The target is a bacterial HTH cro/C1-type domain-containing protein.

Target sequence: MPLEEEDLPSRLARNIRTLRETRGATQAQLSKLAGVPRATWANLESGTSNPTLSVLHRVASALQVSLEELVAKPRASARHYPRDSLTTRVRGAGQLRKLLPDPLPGMEFDRVELPSGVRITGVPHTPGTREYLACESGELVLVASGERFLLKPGDVVVFRGDQKHSYENPGTRTAVGYSVVLLAPPL

Starting binder sequence: MTTRERFERARRELKRLQGSLPKGRQIVEALEWLARTDSPVVFFLVYVMARHNVERARALRRAAQ

Here is the predicted structure of the unmutated complex.
Amino acid sequence: MPLEEEDLPSRLARNIRTLRETRGATQAQLSKLAGVPRATWANLESGTSNPTLSVLHRVASALQVSLEELVAKPRASARHYPRDSLTTRVRGAGQLRKLLPDPLPGMEFDRVELPSGVRITGVPHTPGTREYLACESGELVLVASGERFLLKPGDVVVFRGDQKHSYENPGTRTAVGYSVVLLAPPL
Amino acid sequence: MTTRERFERARRELKRLQGSLPKGRQIVEALEWLARTDSPVVFFLVYVMARHNVERARALRRAAQ
């Protein structure tokens, strides 16, 4: 029997375990919420039981997913995002490409590409936001509150992201850089 | 300490604290993937993001008290 093929009870077991662990919950907590014995939940996760539809429905409800999700084929632990599937925003003649296609709380990470002579206006963020701009190739200038900061390849500038700012490429080549926006931690 | 050593320390601490963050596991996975970059400036930014999330996790833990 090929080890690469997974029968339905084994797939169910892995899906239930993955969903529970992602939520940081124990088998005891979820079996109580679902109204099933703890041993019933443990046997589901071992892949040795053939549960009733009623048990599956209770498990799905406790995990806040559909029955379809419980029996879905496994997804790879990695997710590939081809370059053309990433959100790219055009600002004037410049481009920003999001490098975190799934939103992650409190941070943004973008690739900035500015042709020669291009200027784009940054978007002011909430108070306490910290922003990093790093230059990979070409040259970039950050203008923040009227003050200019030249970045050569390898340079990084950190600044308050809640102020008026813009990015410029004064050079003769296309500039590539990266922007990280970090919301302030809670007090 | 090198930036790589600083990142590895931050990554281990963030993994320990990931339960204290909204989407903490996904954050750790994203940063581990991004850390495979050949670009020193990108790697530095990945380290900065890891350090920031350690600070966030600690702050959220404290606020829960």

All structures and effects described here are computed predictions, not assay measurements.

The first step makes three changes to the binder: S20D, W33R and V48I. Ser20 in helix 1 and Trp33 in helix 2 have no stable target contact, while Val48 in helix 3 rests against target Tyr132. Per the model, the combination probably boosts affinity, and it becomes the running best. Arg33 now reaches target Tyr81, Ile48 stays against Tyr132, and Asp20 remains free. The added contact or the larger hydrophobe may help, but neither is tested alone.

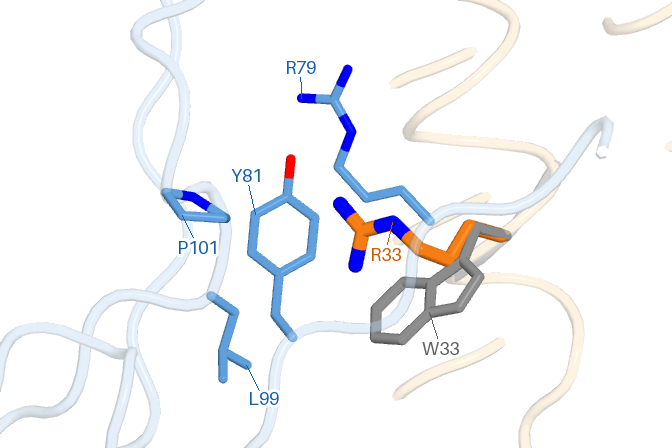
W33R is shown with the old side chain in gray, the new in orange, and target Arg79, Tyr81, Leu99 and Pro101 in blue. Dashes in these pictures mark polar contacts in a single prediction; the text counts only contacts that most of the models share.

Step 2 combines R33D, V42F and H52L. Binder Arg33 contacts target Tyr81, Val42 meets target Phe109 and Tyr178, and His52 meets target Leu182. The set greatly weakens predicted affinity and is discarded. No reliable bound arrangement emerges, so contacts cannot show which change is responsible.

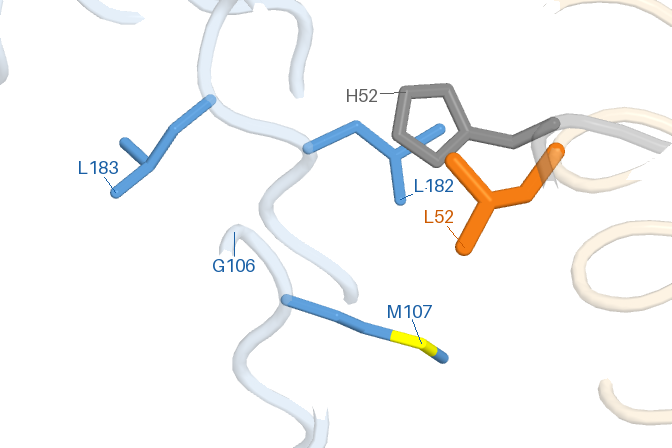
H52L is shown with target Gly106, Met107, Leu182 and Leu183.

Step 3, A10Q, alters a helix 1 alanine that lies off the interface. With it present, the binder's hold is expected to loosen sharply, so Ala10 stays. The variant cannot be placed on the target with confidence. Contacts offer no explanation, though the larger side chain might disturb the binder's own fold.

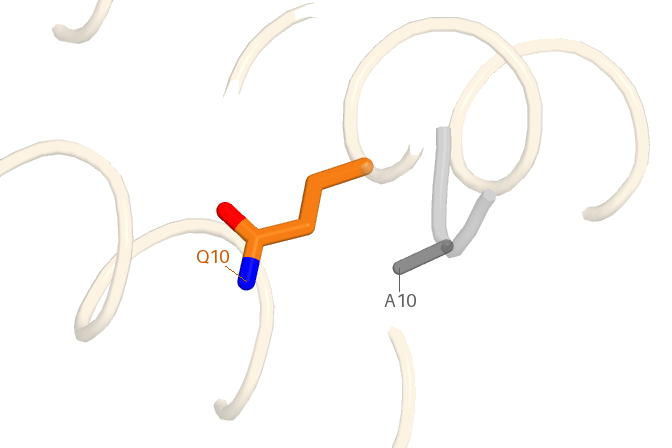
A10Q is shown, with no target residue nearby.

Step 4, F43L, replaces a helix 3 phenylalanine with no lasting target contact. Predicted affinity afterwards stands above that of the running best, and the change is carried forward. Leu43 also stays off the target, but binder Val41 gains contact with target Ala134, and binder Arg33 leaves target Tyr81. The benefit may be indirect, arising from how helix 3 settles.

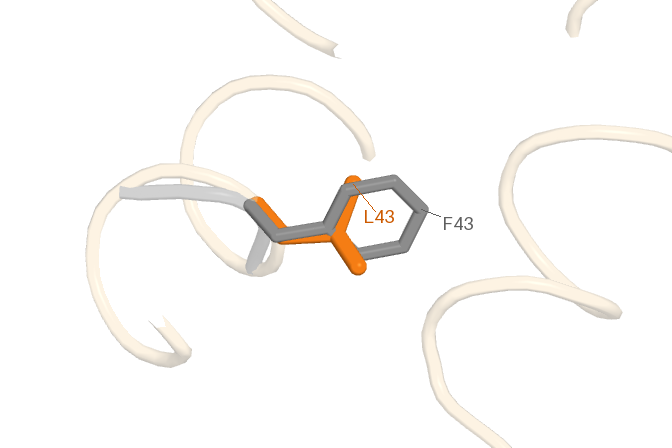
F43L is shown, with no target residue close enough to draw.

Step 5 is M49L, at a methionine lying against target Met107, Phe109 and Val180. Introducing it gives no real shift in predicted binding, and Met49 stays. Leucine reaches the same strand residues, suggesting that either similarly sized nonpolar side chain suits this hydrophobic patch.

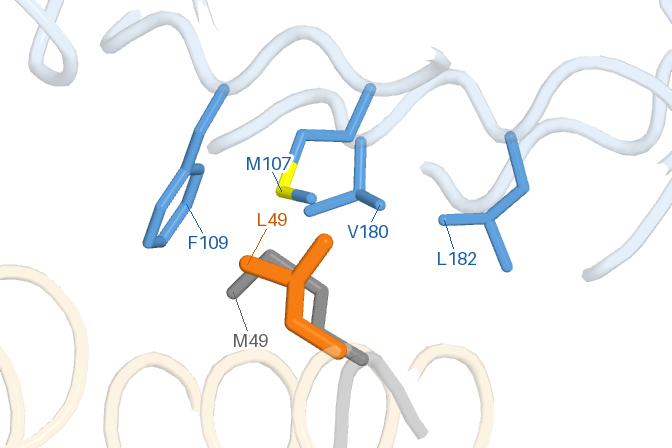
M49L is shown with target Met107, Phe109, Val180 and Leu182.

Step 6, Q26S, shortens a helix 2 glutamine that grazes target Leu104. In essence, it leaves modelled binding as it was and is not adopted. Serine makes equally marginal contact, so the position probably contributes little.

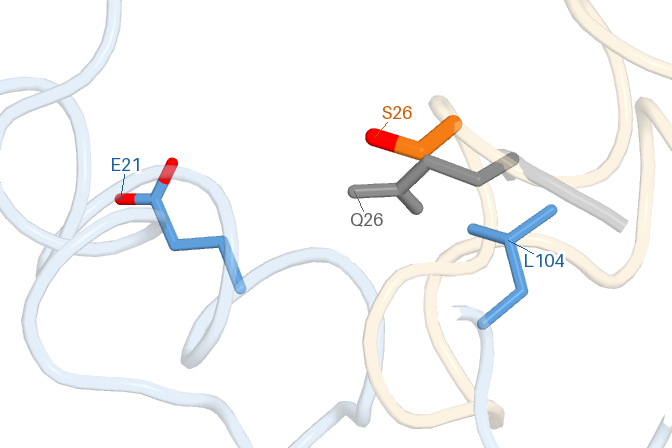
Q26S is shown with target Glu21 and Leu104.

Step 7 joins V41T, R51K and N53Y in helix 3. Val41 nestles among target Ala134, Glu136, Gly154 and Tyr178, while binder Arg51 and Asn53 brush target Tyr132 and Met107, respectively. Per the model, the trio probably lowers affinity, and it is dropped. Thr41 trades its packing for a hydrogen bond to Glu136, and Lys51 has no stable partner. Binder Tyr53 meets Met107 and hydrogen-bonds to the backbone of target Pro105.

The binder also shifts: its Lys23 loses a hydrogen bond to the backbone of target Pro103, and its Ile27 moves from target Leu104 and Met107 to Pro105. The new interactions may not repay those surrendered.

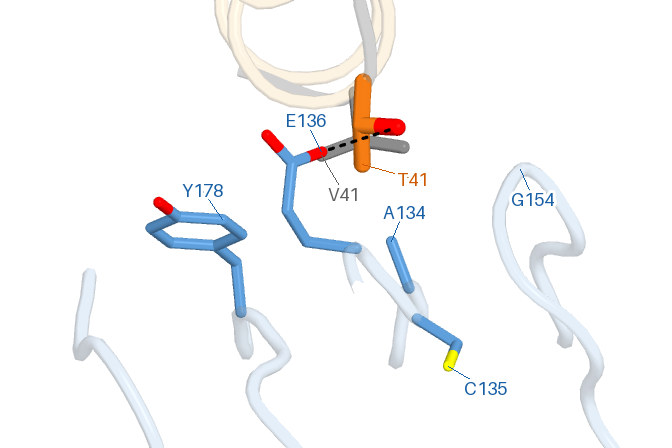
V41T is shown with target Ala134, Glu136, Gly154 and Tyr178.

Step 8, V42I, enlarges a valine touching target Phe109 and Tyr178. It leaves predicted affinity about as is, and Val42 stays. Isoleucine meets the same rings, while binder Val41 loses target Ala134 and Glu136. The extra carbon apparently brings no net benefit.

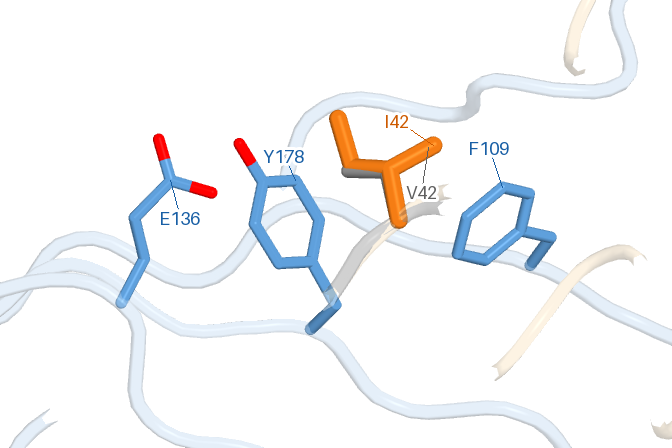
V42I is shown with target Phe109, Glu136 and Tyr178.

Step 9, L45R, replaces the helix 3 leucine seated among target Phe109, Tyr132, Ala134, Tyr178 and Val180. With arginine present, the binder's hold is predicted to loosen greatly, and the change is rejected. No dependable complex is obtained, probably because burying a long, charged side chain against this nonpolar surface is costly.

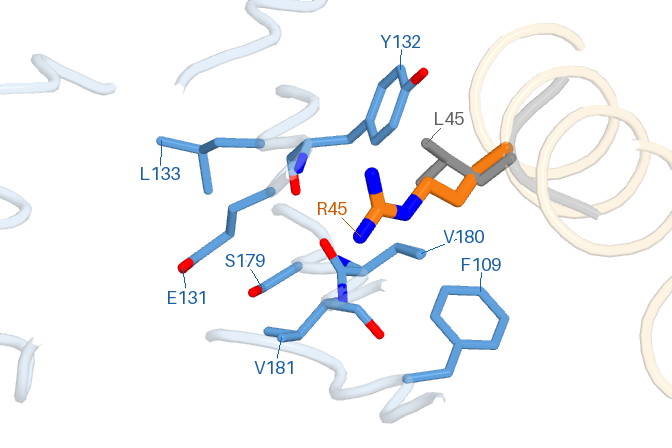
L45R is shown with target Phe109, Tyr132 and Val180.

Step 10 makes D20H, M49Y and R61H. Of the original residues, only Met49 engages the target, at Met107, Phe109 and Val180. Computed affinity afterwards stands far below that of the running best, which is retained. Tyr49 keeps those partners, adds target Glu108, Val181 and Leu182, and hydrogen-bonds to the Glu108 and Val181 backbones. Neither new histidine engages. Tyrosine may be too bulky or polar here despite its wider contacts, although the other changes could also contribute.

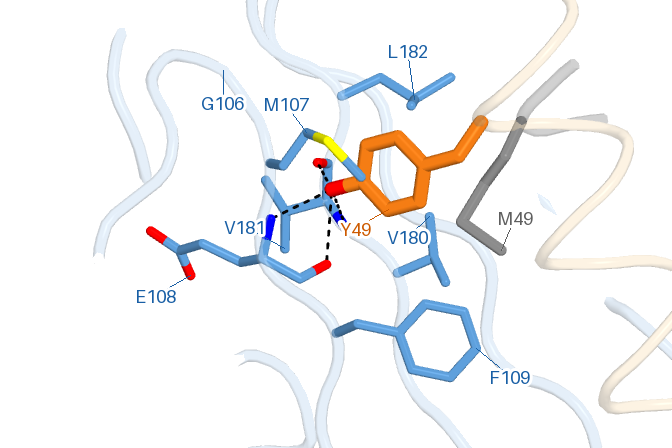
M49Y is shown with target Met107, Glu108, Phe109, Val180 and Val181.

Step 11, R25I, alters a helix 2 arginine lacking any stable target partner. Introducing it yields no clear shift in predicted binding, and it is not kept. Ile25 touches target Arg17 and Glu21 and forms a backbone hydrogen bond with the latter. These contacts outside the main site seem to add little.

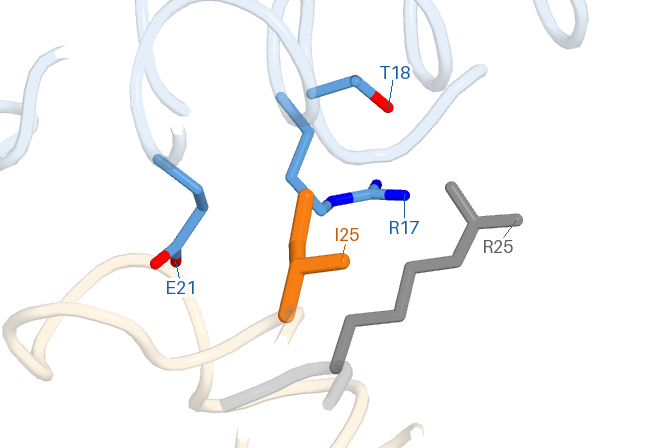
R25I is shown with target Arg17, Thr18 and Glu21.

Step 12 combines V41A, L45I and R61M. Binder Val41 contacts target Ala134, Glu136, Gly154 and Tyr178, Leu45 occupies its hydrophobic patch, and Arg61 is free. Their net effect is to reduce modelled binding steeply, and none is kept. Ala41 only skims the surface, Ile45 misses target Tyr132 and Tyr178, and Met61 stays free. Poorer filling by the small alanine and the beta-branched isoleucine is a plausible cause, even though binder Met49 and Asn53 gain contacts with target Leu100 and Met107, respectively.

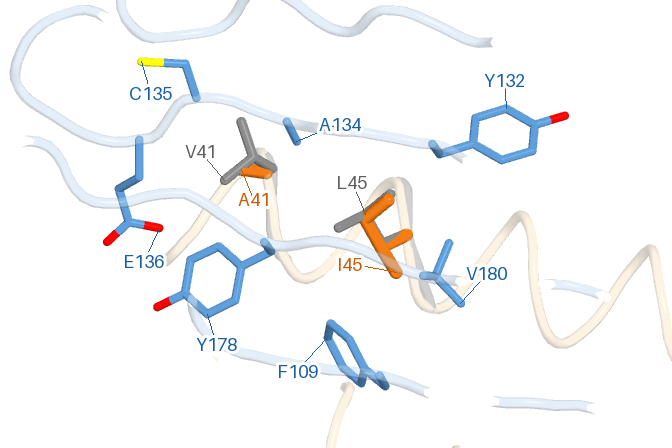
L45I and V41A are shown with target Phe109, Tyr132, Ala134, Glu136 and Tyr178.

Step 13, F44R, replaces a ring resting on target Val156. Per the model, it probably does not alter affinity, and Phe44 stays. Arg44 only grazes target Gly154 and Val156, and binder Leu45 loses target Tyr132. The position may be exposed enough for a charge to remain in water.

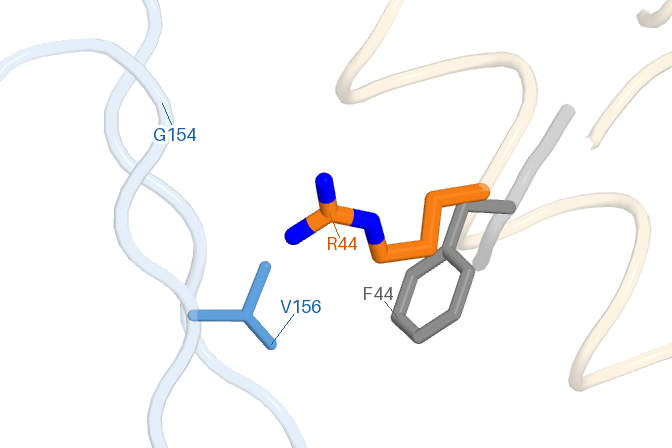
F44R is shown with target Gly154 and Val156.

Step 14, Q26E, revisits the glutamine that brushes target Leu104. It leaves computed affinity essentially as is and is not adopted. Glutamate, like serine, keeps only that faint contact, consistent with a permissive edge position.

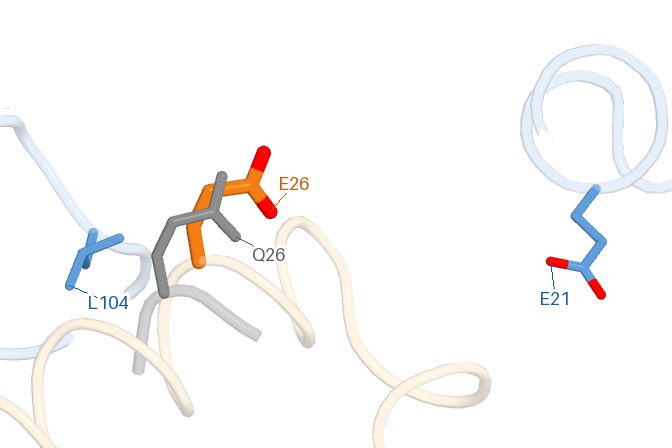
Q26E is shown with target Glu21 and Leu104.

Step 15, L34E, replaces a helix 2 leucine lying against target Phe109. With glutamate present, the binder's hold is expected to loosen severely, so Leu34 stays. The binder's placement becomes uncertain. A carboxylate is probably a poor partner for the aromatic ring and costly to strip of water.

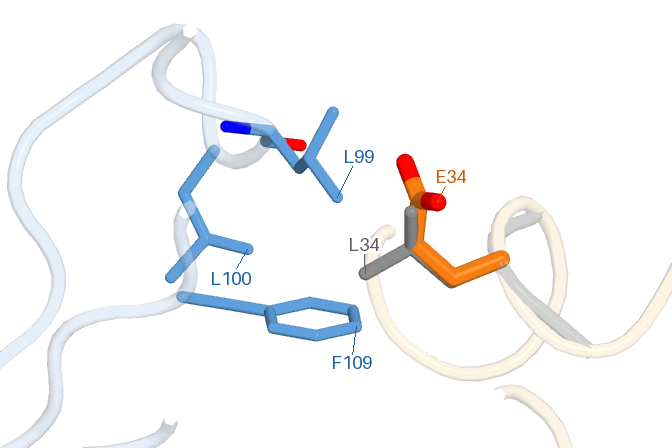
L34E is shown with target Leu99, Leu100 and Phe109.

Step 16, V46N, alters a helix 3 valine that just reaches target Phe109. Predicted affinity afterwards stands below that of the running best, and the change is dropped. Asn46 has no persistent target contact. So small a contact loss may not be the whole cause, as asparagine could also unsettle the helix.

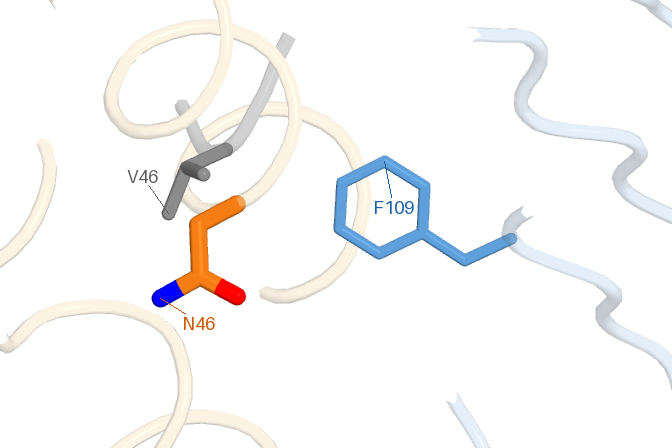
V46N is shown with target Phe109.

Step 17 joins G19P, L34I and L45Q. Binder Gly19 is off the interface, Leu34 touches target Phe109, and Leu45 fills the adjoining hydrophobic patch. Introducing them gives a large decline in predicted binding, and all are discarded. Pro19 remains free and Ile34 keeps Phe109. Gln45 hydrogen-bonds to the backbones of target Tyr132 and Tyr178 instead of packing against those residues, and binder Val41 loses target Gly154 and Tyr178. A buried amide, a proline disrupting helix 1, or both may be responsible.

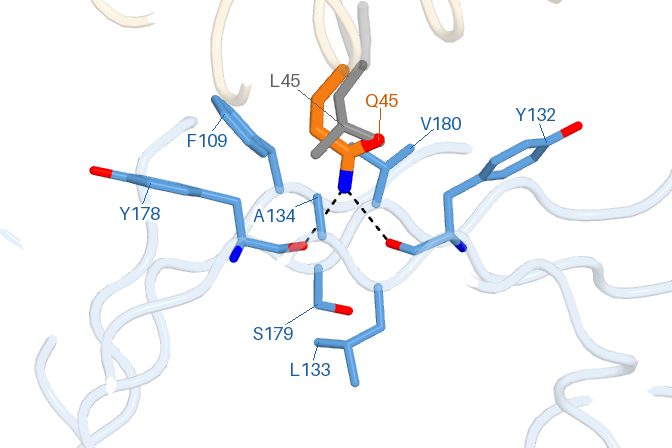
L45Q is shown with target Phe109, Tyr132, Ala134, Tyr178 and Val180.

Step 18, K23R, replaces a loop lysine that hydrogen-bonds to the backbone of target Pro103 and lies along target Leu104 and Pro105. In effect, it leaves modelled binding as it was, and Lys23 stays. Arg23 keeps the hydrogen bond and Pro105 but loses Leu104. The binder shifts, bringing its Arg33 to target Tyr81 and its Leu34 to target Leu100. Either long, basic side chain seems able to serve this loop.

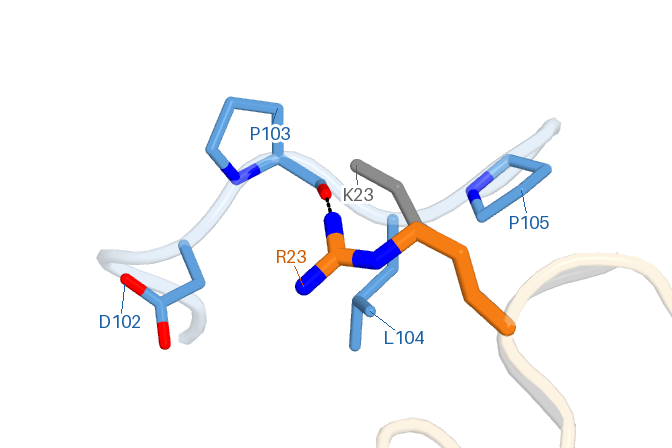
K23R is shown with target Asp102, Pro103, Leu104 and Pro105.

The overall best is the step 4 design, which carries S20D, W33R, F43L and V48I and is predicted to bind far better than the start, with a confidently modelled interface.

Final binder sequence: MTTRERFERARRELKRLQGDLPKGRQIVEALERLARTDSPVVLFLVYIMARHNVERARALRRAAQ

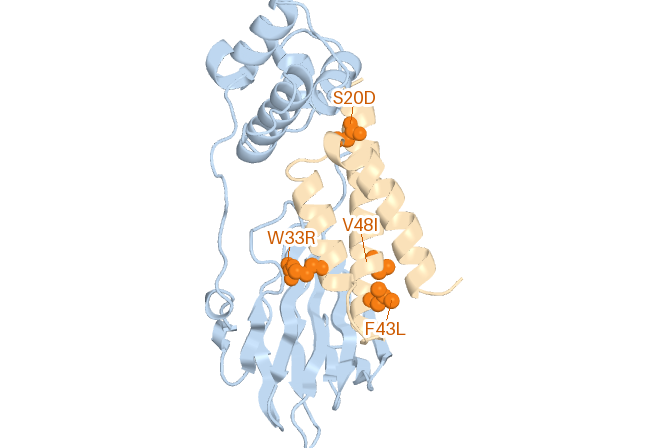
The final complex is shown with the target in pale blue, the binder in pale orange, and side chains differing from the start as orange spheres.

The predictions favor a hydrophobic helix 3 laid across the target's strands. Binder Leu45 is central, meeting target Phe109, Tyr132, Ala134, Tyr178 and Val180. Every design replacing it fares much worse, although only arginine is tested alone. Around it, the favored binder has valine at 41 and 46, valine or isoleucine at 42, methionine or leucine at 49, and leucine at 34. Leu43 helps without touching the target, whereas Asp20, Arg33 and Ile48 are supported only as a group.

At the rim, binder Lys23, Ser39 and His52 hydrogen-bond to target Pro103, Glu136 and Leu183, respectively, and binder Ile27 covers target Leu104 and Met107. Binder positions 23, 25, 26 and 44 tolerate the substitutions tried without gain. The predictions disfavor charge at 34 or 45, asparagine at 46, glutamine at 10 and, less certainly, tyrosine at 49 or a smaller or polar residue at 41. Overall, they favor well-fitted nonpolar packing over extra hydrogen bonds within the hydrophobic patch.